# Side-chain swaps in a minibinder against an ESPR domain-containing protein

The target is an ESPR domain-containing protein, or possibly a single domain of one. Its site is mostly helical, with a nonpolar stretch flanked by a lysine-rich segment and a tyrosine-bearing loop. The 94-residue binder meets it mainly through its first helix and first two strands.

Target sequence: MTKNQKQQKKKQICKCVGKNAPTVLSPSELALAAVGSKARTALTGVAVAKTMNACVSEVIKYNSLNRL

Starting binder: MKEFFKRIINKASKIIDAYFDIKDSVEEEVGKEVDIRMGFFPTSGSDDLGVYFIVSLNGKESKPVRYSMSEVMNEEKRKEIIKKLVDMVKELEN

Modelled complex:
């Protein structure tokens, strides 16, 4: 993959993450992230896991997922 | 609250950079294109995200290997991860 193709896919994934991140955490989780630095760190990881699993597979299109 | 979402996007950006570095490094070592799947899982700790890799070649898939995001982002540990993935690809070739 070229440098330009990598940057385009990275932009697509980051845009997808930014679009979905406000919706993957509950209002109570968002409130916890707003007030606590430890809760914010943990909830960042949860939000990244949820959005990245969805957004990476949408953009990168693994050959094993396209089987059958 | 905007800073919280910026942190999520920045973390995603760094993980994607690491993914492409790992994929390029594995493919350079094995001399061919390899399908490397990267997935994520939350951990019980406040300090890290779980990351797994599956390599695929010739219609075969490896078992997953699991690391932390801190390991994936660490320059020296990333070299160990790349070596492990190369070994896994070579097992699929056999």
């Amino acid at each position: 993959m070229t440098k330009n193709q990598k940057q385009q896919k990275k932009k697509q994934i980051c845009k997808c993450v930014g679009k979905n991140a406000p919706t993957v955490l509950s209002p109570s989780e968002l409130a916890l992230a707003a007030v606590g630095s430890k809760a914010r760190t943990a909830l960042t990881g949860v939000a990244v896991a949820k959005t990245m699993n969805a957004c990476v597979s949408e953009v990168i299109k693994y050959n094993s997922l396209n089987r059958l | 609250m905007k800073e919280f979402f910026k942190r999520i996007i920045n973390k995603a950006s760094k993980i994607i950079d690491a993914y492409f570095d790992i994929k390029d490094s594995v493919e350079e070592e094995v001399g061919k294109e390899v399908d490397i799947r990267m997935g994520f899982f939350p951990t019980s700790g406040s300090d890290d995200l779980g990351v797994y890799f599956i390599v695929s070649l010739n219609g075969k898939e490896s078992k997953p290997v699991r690391y932390s995001m801190s390991e994936v982002m660490n320059e020296e540990k990333r070299k160990e991860i790349i070596k492990k993935l190369v070994d896994m690809v070579k097992e699929l070739e056999n």

All structures are predicted, and each effect comes from comparing computed interfaces, with nothing measured. Each variant is built on and compared with the working design, the best so far, and its swaps are carried forward only where stated. Target residues are always labelled as such; all others are the binder's.

## Helix 1 and its flanking contacts

The first variant combines I9→L and R37→E, where I9 rests on target G18 and R37 on target Y62. Predicted affinity is essentially unchanged. L9 moves to target V17, while E37 keeps target Y62, hydrogen-bonds to target S64 and forms a salt bridge with target R67. Contacts lost along helix 1 may offset these additions.

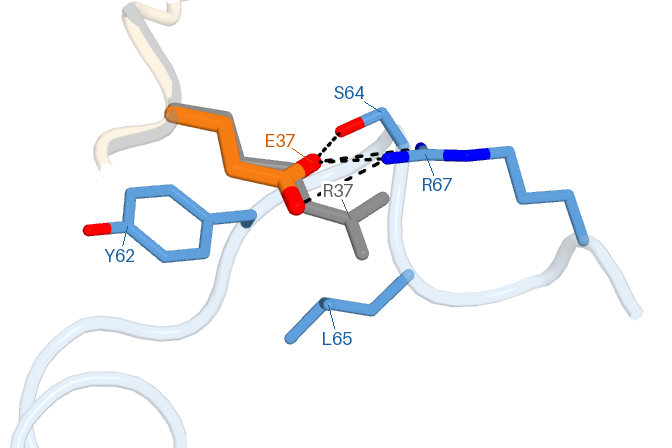
R37→E, with the old side chain gray, the new one orange, and target Y62, S64, L65 and R67 blue. The close-ups each come from a single predicted structure, whose polar contacts are dashed; only those that persist from model to model count as bonds in the text.

D17→Q and D35→Q neutralize two acids: D17 pairs with target K10, and D35 touches target Y62 and hydrogen-bonds to the backbone of target N63 and S64. Predicted affinity is lower. Q17 meets target K10 and I13 without a salt bridge, Q35 disengages, and the binder shifts. Either lost carboxylate could be responsible.

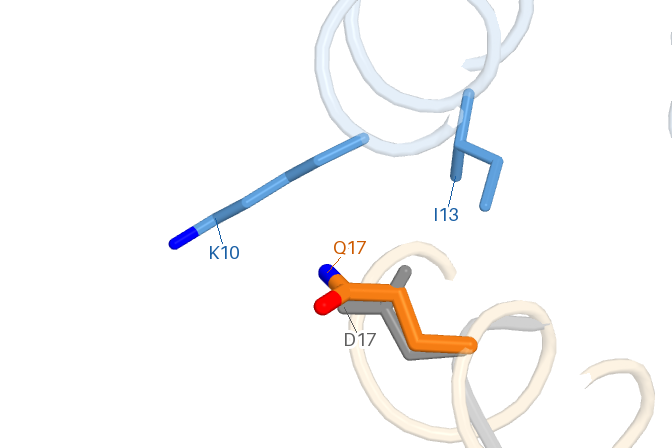
D17→Q beside target K10 and I13, with the old binder overlaid on the new pose.

I9→V shortens the residue over target G18, and S46→T alters a loop residue that grazes target T41 and A42. The pair leaves predicted affinity about level. V9 only brushes target C14, V17 and G18, and T46 skims target T41, suggesting that close packing at position 9 contributes little.

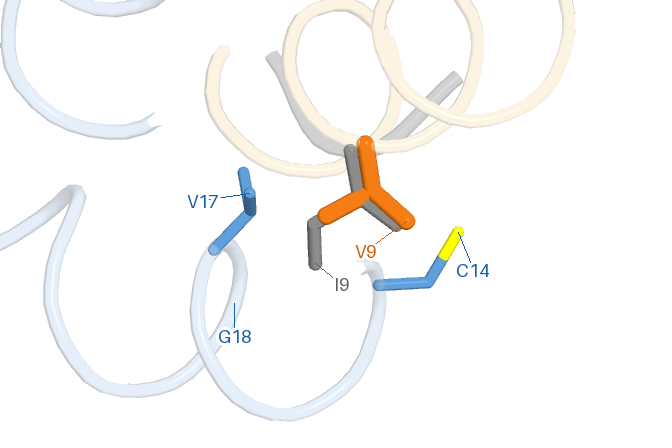
I9→V with target C14, V17 and G18.

R7→L and S46→D replace marginal contacts, R7 with target T41 and T44, and S46 with target T41 and A42. This variant has lower predicted affinity. D46 settles against target T41, but the binder moves and F4 loses target R40 and L43. The rearranged packing may cost more than the loop gains.

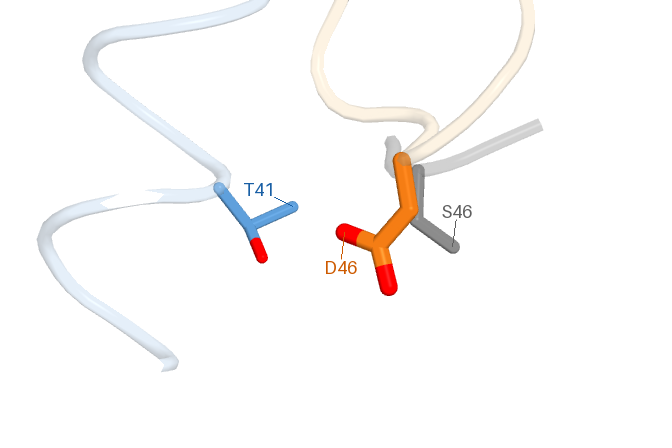
S46→D near target T41, with the old binder superposed on the new pose.

Next come M1→R and D24→H; M1 lies against target A34, and D24 forms a salt bridge with target K6. The result is lower predicted affinity. Neither new residue finds a lasting partner, and the pose changes, plausibly because restraints near both ends of helix 1 disappear together.

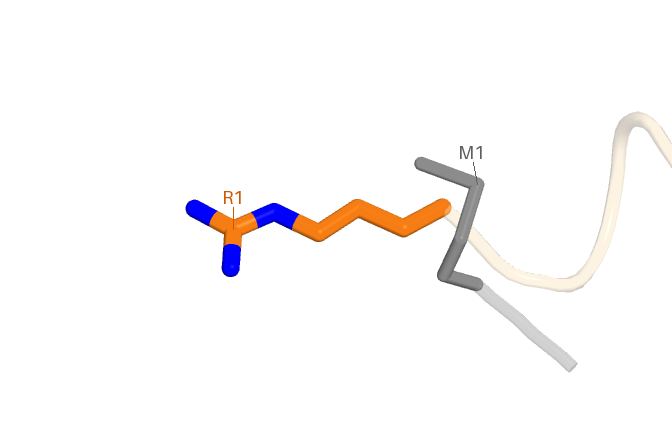
M1→R, with the old binder laid over the new pose and no target residue near enough to draw.

F4→D accompanies R37→E. F4 nestles among target L25, A33, R40, L43 and T44, while R37 leans on target Y62. Predicted affinity holds steady. E37 retains that tyrosine, and D4 forms a salt bridge with target R40, which may compensate for the lost aromatic packing.

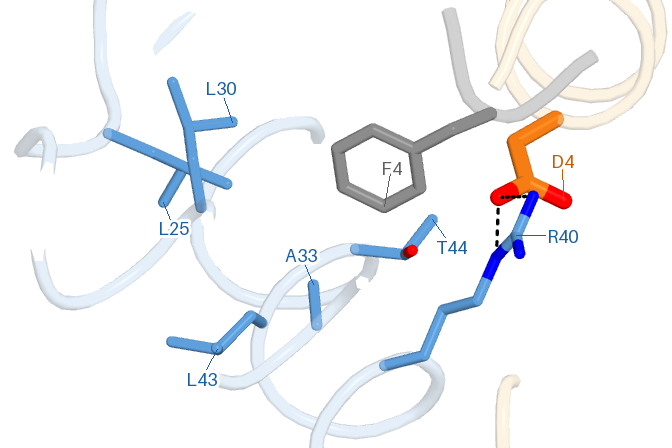
F4→D amid target L25, L30, A33, R40, L43 and T44.

## The binder's loops and the helix face

S46→Q and E61→T change two loop residues, S46 lightly touching target T41 and A42, and E61 hydrogen-bonded to target S64. Predicted affinity comes out lower. Both replacements lack stable contacts, and F4 leaves target L25 and A33 as the binder repositions. The missing hydrogen bond is one possible cause.

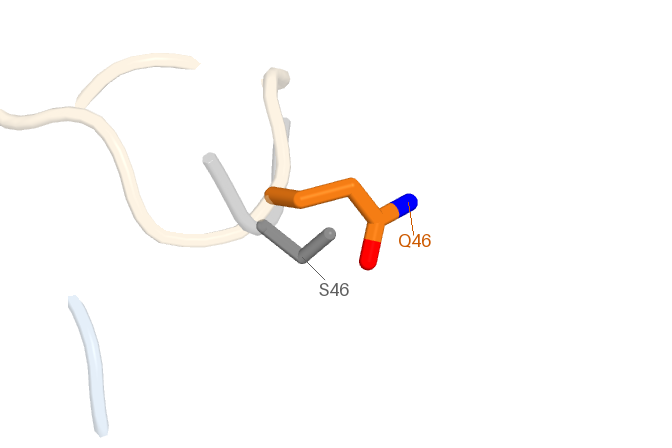
S46→Q, with the old binder overlaid on the new pose and no target residue within drawing range.

F20→Y adds a hydroxyl to a ring lying against target M1, K6 and K9, and D48→Q neutralizes a loop residue with no consistent partner. Predicted affinity is higher, and both swaps enter the working design. Y20 keeps only target K6, while Q48 reaches target T41 and A42. The new loop contact may explain the gain, although the swaps are not separated.

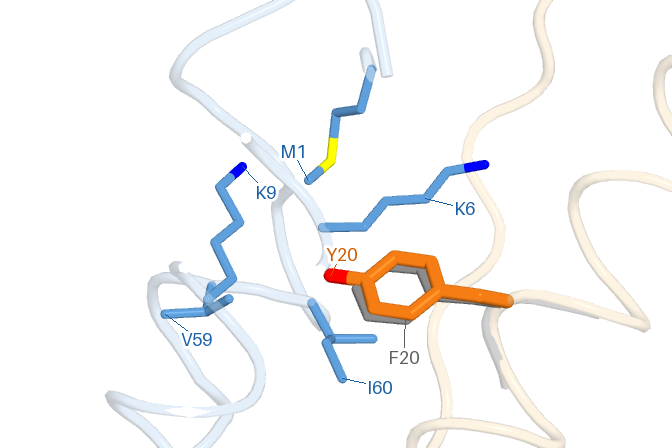
F20→Y with target M1, K6, K9, V59 and I60.

In this new background, K11→W replaces a lysine touching target V48, and D35→I an aspartate that has drifted out of contact. Predicted affinity is much lower. W11 still meets target V48, I35 stays unengaged, and Q48 loses target A42. These small differences do not explain so large a drop.

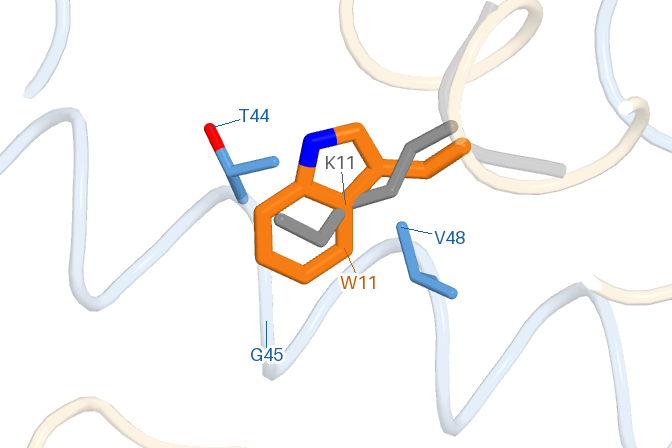
K11→W beside target T44, G45 and V48.

I9→M is paired with R37→I; I9 sits on target G18, and R37 now lies near the like-charged target K61. Far lower predicted affinity follows. M9 spreads across target I13, C14 and V17, and I37 has no regular partner. The longer methionine may fit poorly, but the contacts offer no clear cause.

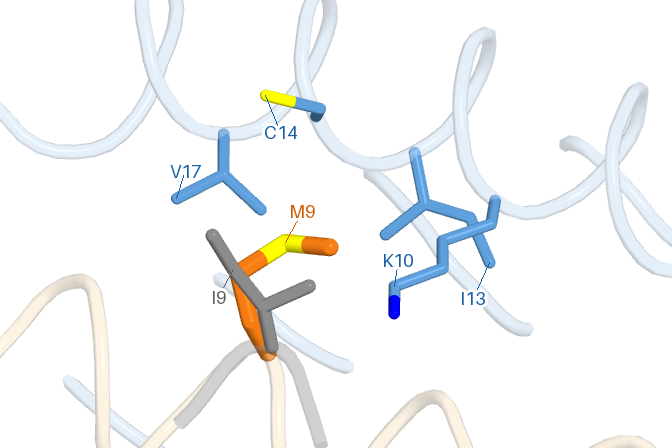
I9→M near target K10, I13, C14 and V17, with the old binder superposed on the new pose.

## Aromatic and charged positions along helix 1

F4→L takes the ring away from target L25, A33, R40, L43 and T44, while L49→I reshapes a strand 2 contact with target V48 and A49. There is no appreciable change in predicted affinity. L4 retains only target T44, and I49 touches target G45 and V48. Renewed contacts of D35 and R37 with target Y62 may balance the loss.

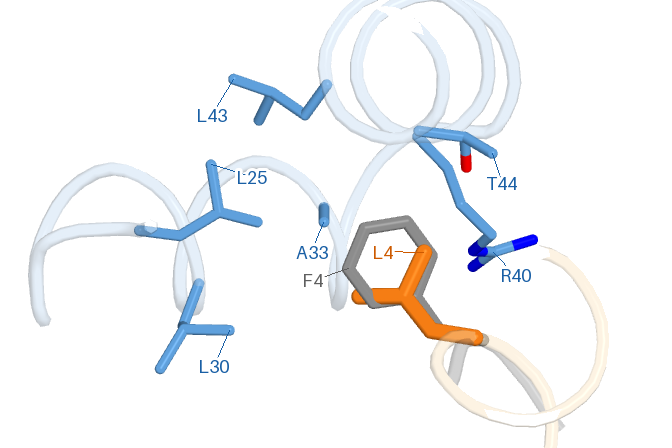
F4→L among target L25, L30, A33, R40, L43 and T44.

D17→F removes the acid paired with target K10, and E33→R reverses a loop charge with no stable target contact. Predicted affinity is sharply lower. F17 lies against target K10 and C14, but the binder shifts and S13 loses its hydrogen bond to target K10. As with the earlier glutamine, the result suggests that this lysine prefers an acidic partner.

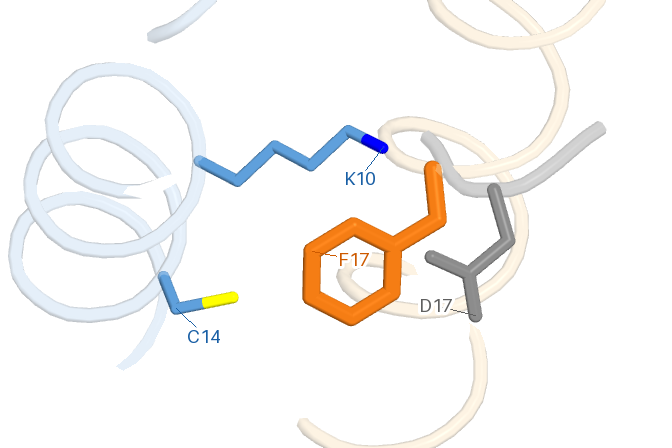
D17→F with target K10 and C14.

Y20→F reverts the residue touching target K6, while R37→E reverses the charge near target K61. Predicted affinity stays about the same. F20 contacts target M1 and K6; E37 meets target Y62 and S64 and pairs with target R67. The tyrosine hydroxyl appears dispensable here, and the extra salt bridge again brings no evident benefit.

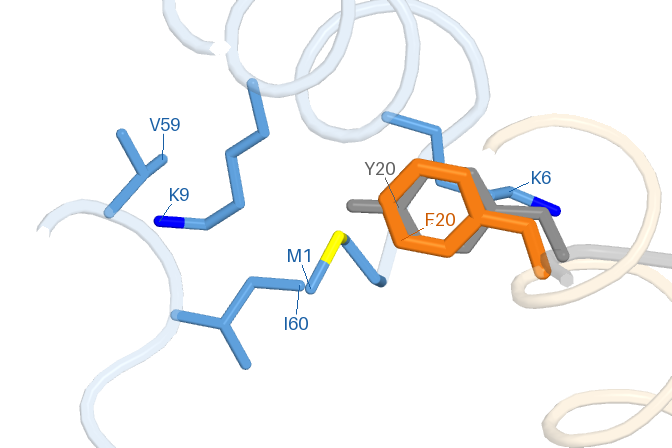
Y20→F beside target M1, K6, K9, V59 and I60.

## Strand 1 and the periphery

D35→E lengthens an unengaged acid, and F40→W enlarges a residue that rests on target A49, M52 and N53, with a backbone hydrogen bond to the last. Predicted affinity is comparable. E35 remains free, while W40 preserves these interactions and adds target V56. This surface seems to accommodate either ring.

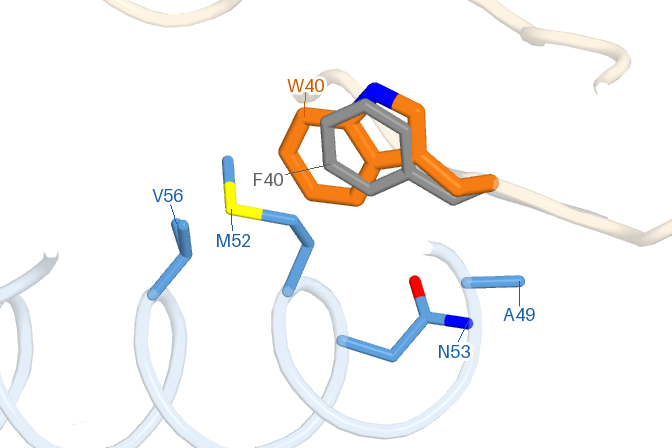
F40→W against target A49, M52, N53 and V56.

M1→V and S46→N alter, respectively, a contact with target A34 and a glancing one with target T41. Together they give lower predicted affinity. V1 loses its hold, whereas N46 still grazes target T41. Valine may lack methionine's reach toward this nonpolar patch.

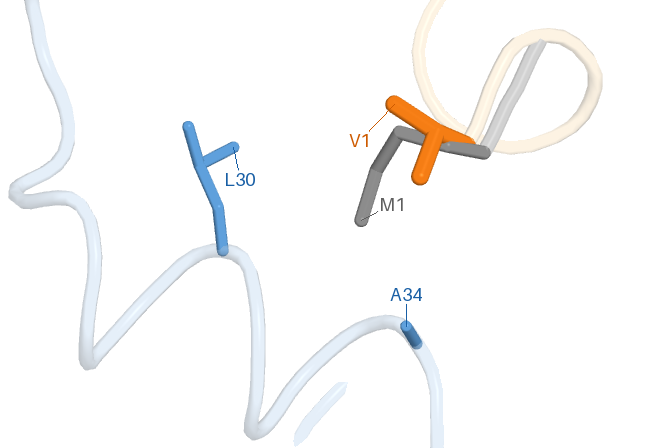
M1→V near target L30 and A34.

E27→M and D35→I replace two acids, neither in sustained contact with the target. Predicted affinity hardly moves. M27 stays unengaged and I35 just brushes target S64. Tolerance of I35 here points toward K11→W in the earlier large loss, without proving it.

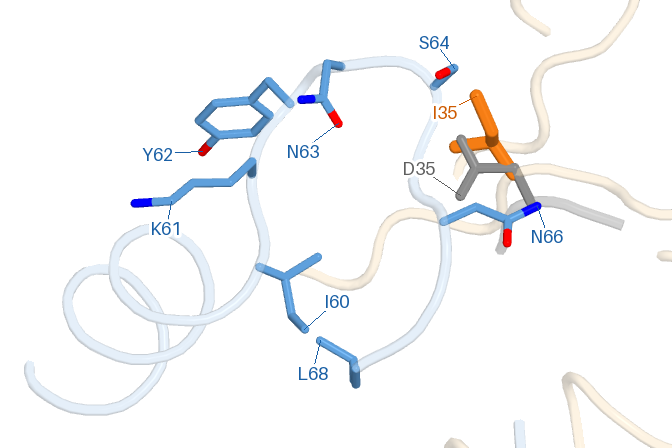
D35→I alongside target I60, K61, Y62, N63 and S64.

## The nonpolar centre and adjoining loop

I8→F enlarges a side chain seated among target A21, A47 and V48, and F41→I trims one that skims target A49. Predicted affinity is substantially lower. I41 remains marginal, F8 lies on target V48 and M52, and the displaced binder loses F4 contacts with target L25, A33 and R40. The ring is probably too bulky for the isoleucine's niche.

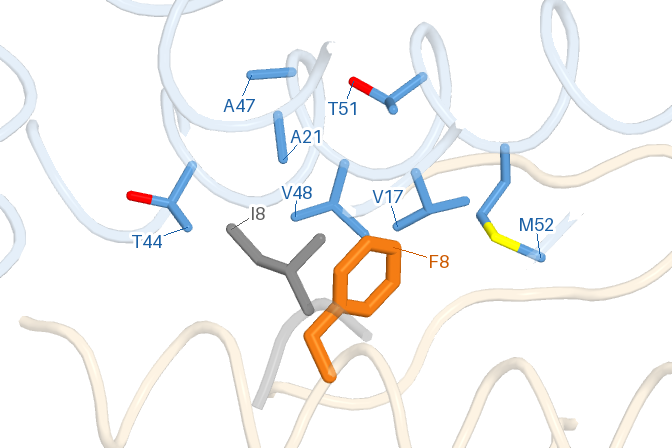
I8→F amid target V17, A21, A47, V48 and M52.

Y20→E and L49→F change the residues touching target K6 and target V48 and A49, respectively. This combination has far lower predicted affinity. E20 touches target K6 without forming a salt bridge, F49 meets target G45 and V48, and I15 loses target M52. Losing one ring or crowding in the other could account for it.

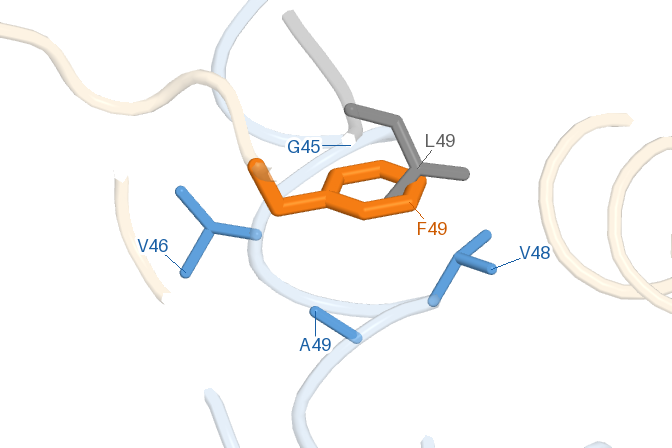
L49→F over target G45, V46, V48 and A49.

M38→I replaces a strand residue that only brushes target V56, and Q48→H changes the loop contact with target T41 and A42. Predicted affinity is higher, so both swaps are kept. H48 holds the same partners, I38 makes a backbone hydrogen bond to target Y62, and D35 re-engages target Y62 and N63. Beta-branched isoleucine may steady the strand, though histidine could also contribute.

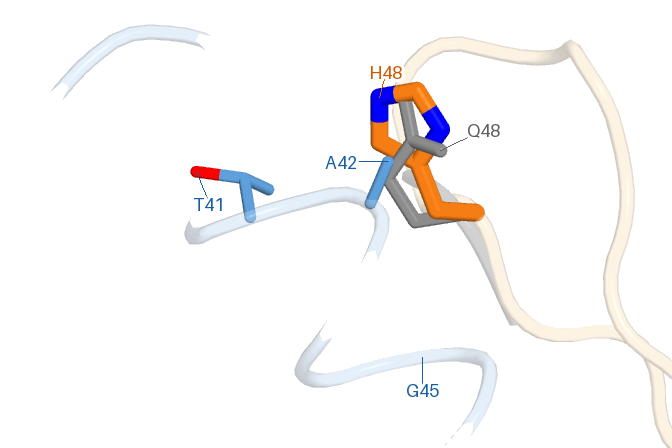
Q48→H with target T41, A42 and G45.

## The whole interface

The best design overall carries F20→Y, M38→I and D48→H, and its predicted affinity is far higher than that of the starting binder. Its interface is modelled with confidence.

Final binder: MKEFFKRIINKASKIIDAYYDIKDSVEEEVGKEVDIRIGFFPTSGSDHLGVYFIVSLNGKESKPVRYSMSEVMNEEKRKEIIKKLVDMVKELEN

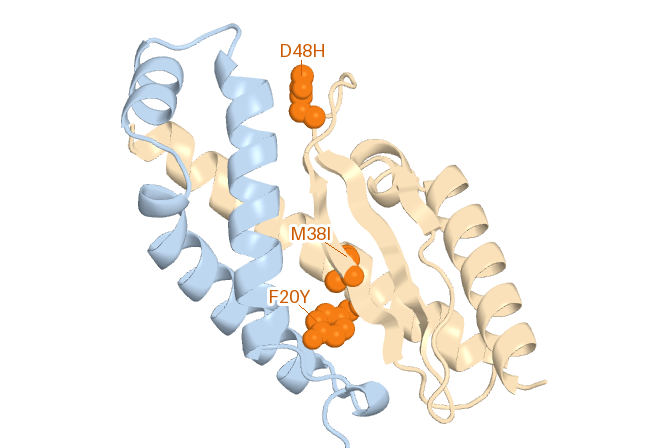
The final complex, with the target pale blue, the binder pale orange and side chains that differ from the start as orange spheres.

The predictions favor a nonpolar centre in which I8, A12, I15, I16, F40 and L49 cover the surface around target V17, V48, A49 and M52. Aliphatic residues suit positions 8 and 49, and phenylalanine or tryptophan suits position 40. Toward the target's lysines, the preferred pattern is acids at 17 and 24 with an aromatic ring at 20. At the edges, the favored designs keep methionine at 1, a glutamine or histidine at 48 against target T41 and A42, and, in the best, isoleucine at 38 bonded through its backbone to target Y62.

Position 4 is tolerant despite its broad contacts, and an added salt bridge at 37 shows no predicted advantage. Because the swaps come in pairs, individual blame remains tentative, but the predictions argue against bulky aromatics at 8, 11 and 49, and against giving up the acids that face target K6 and K10.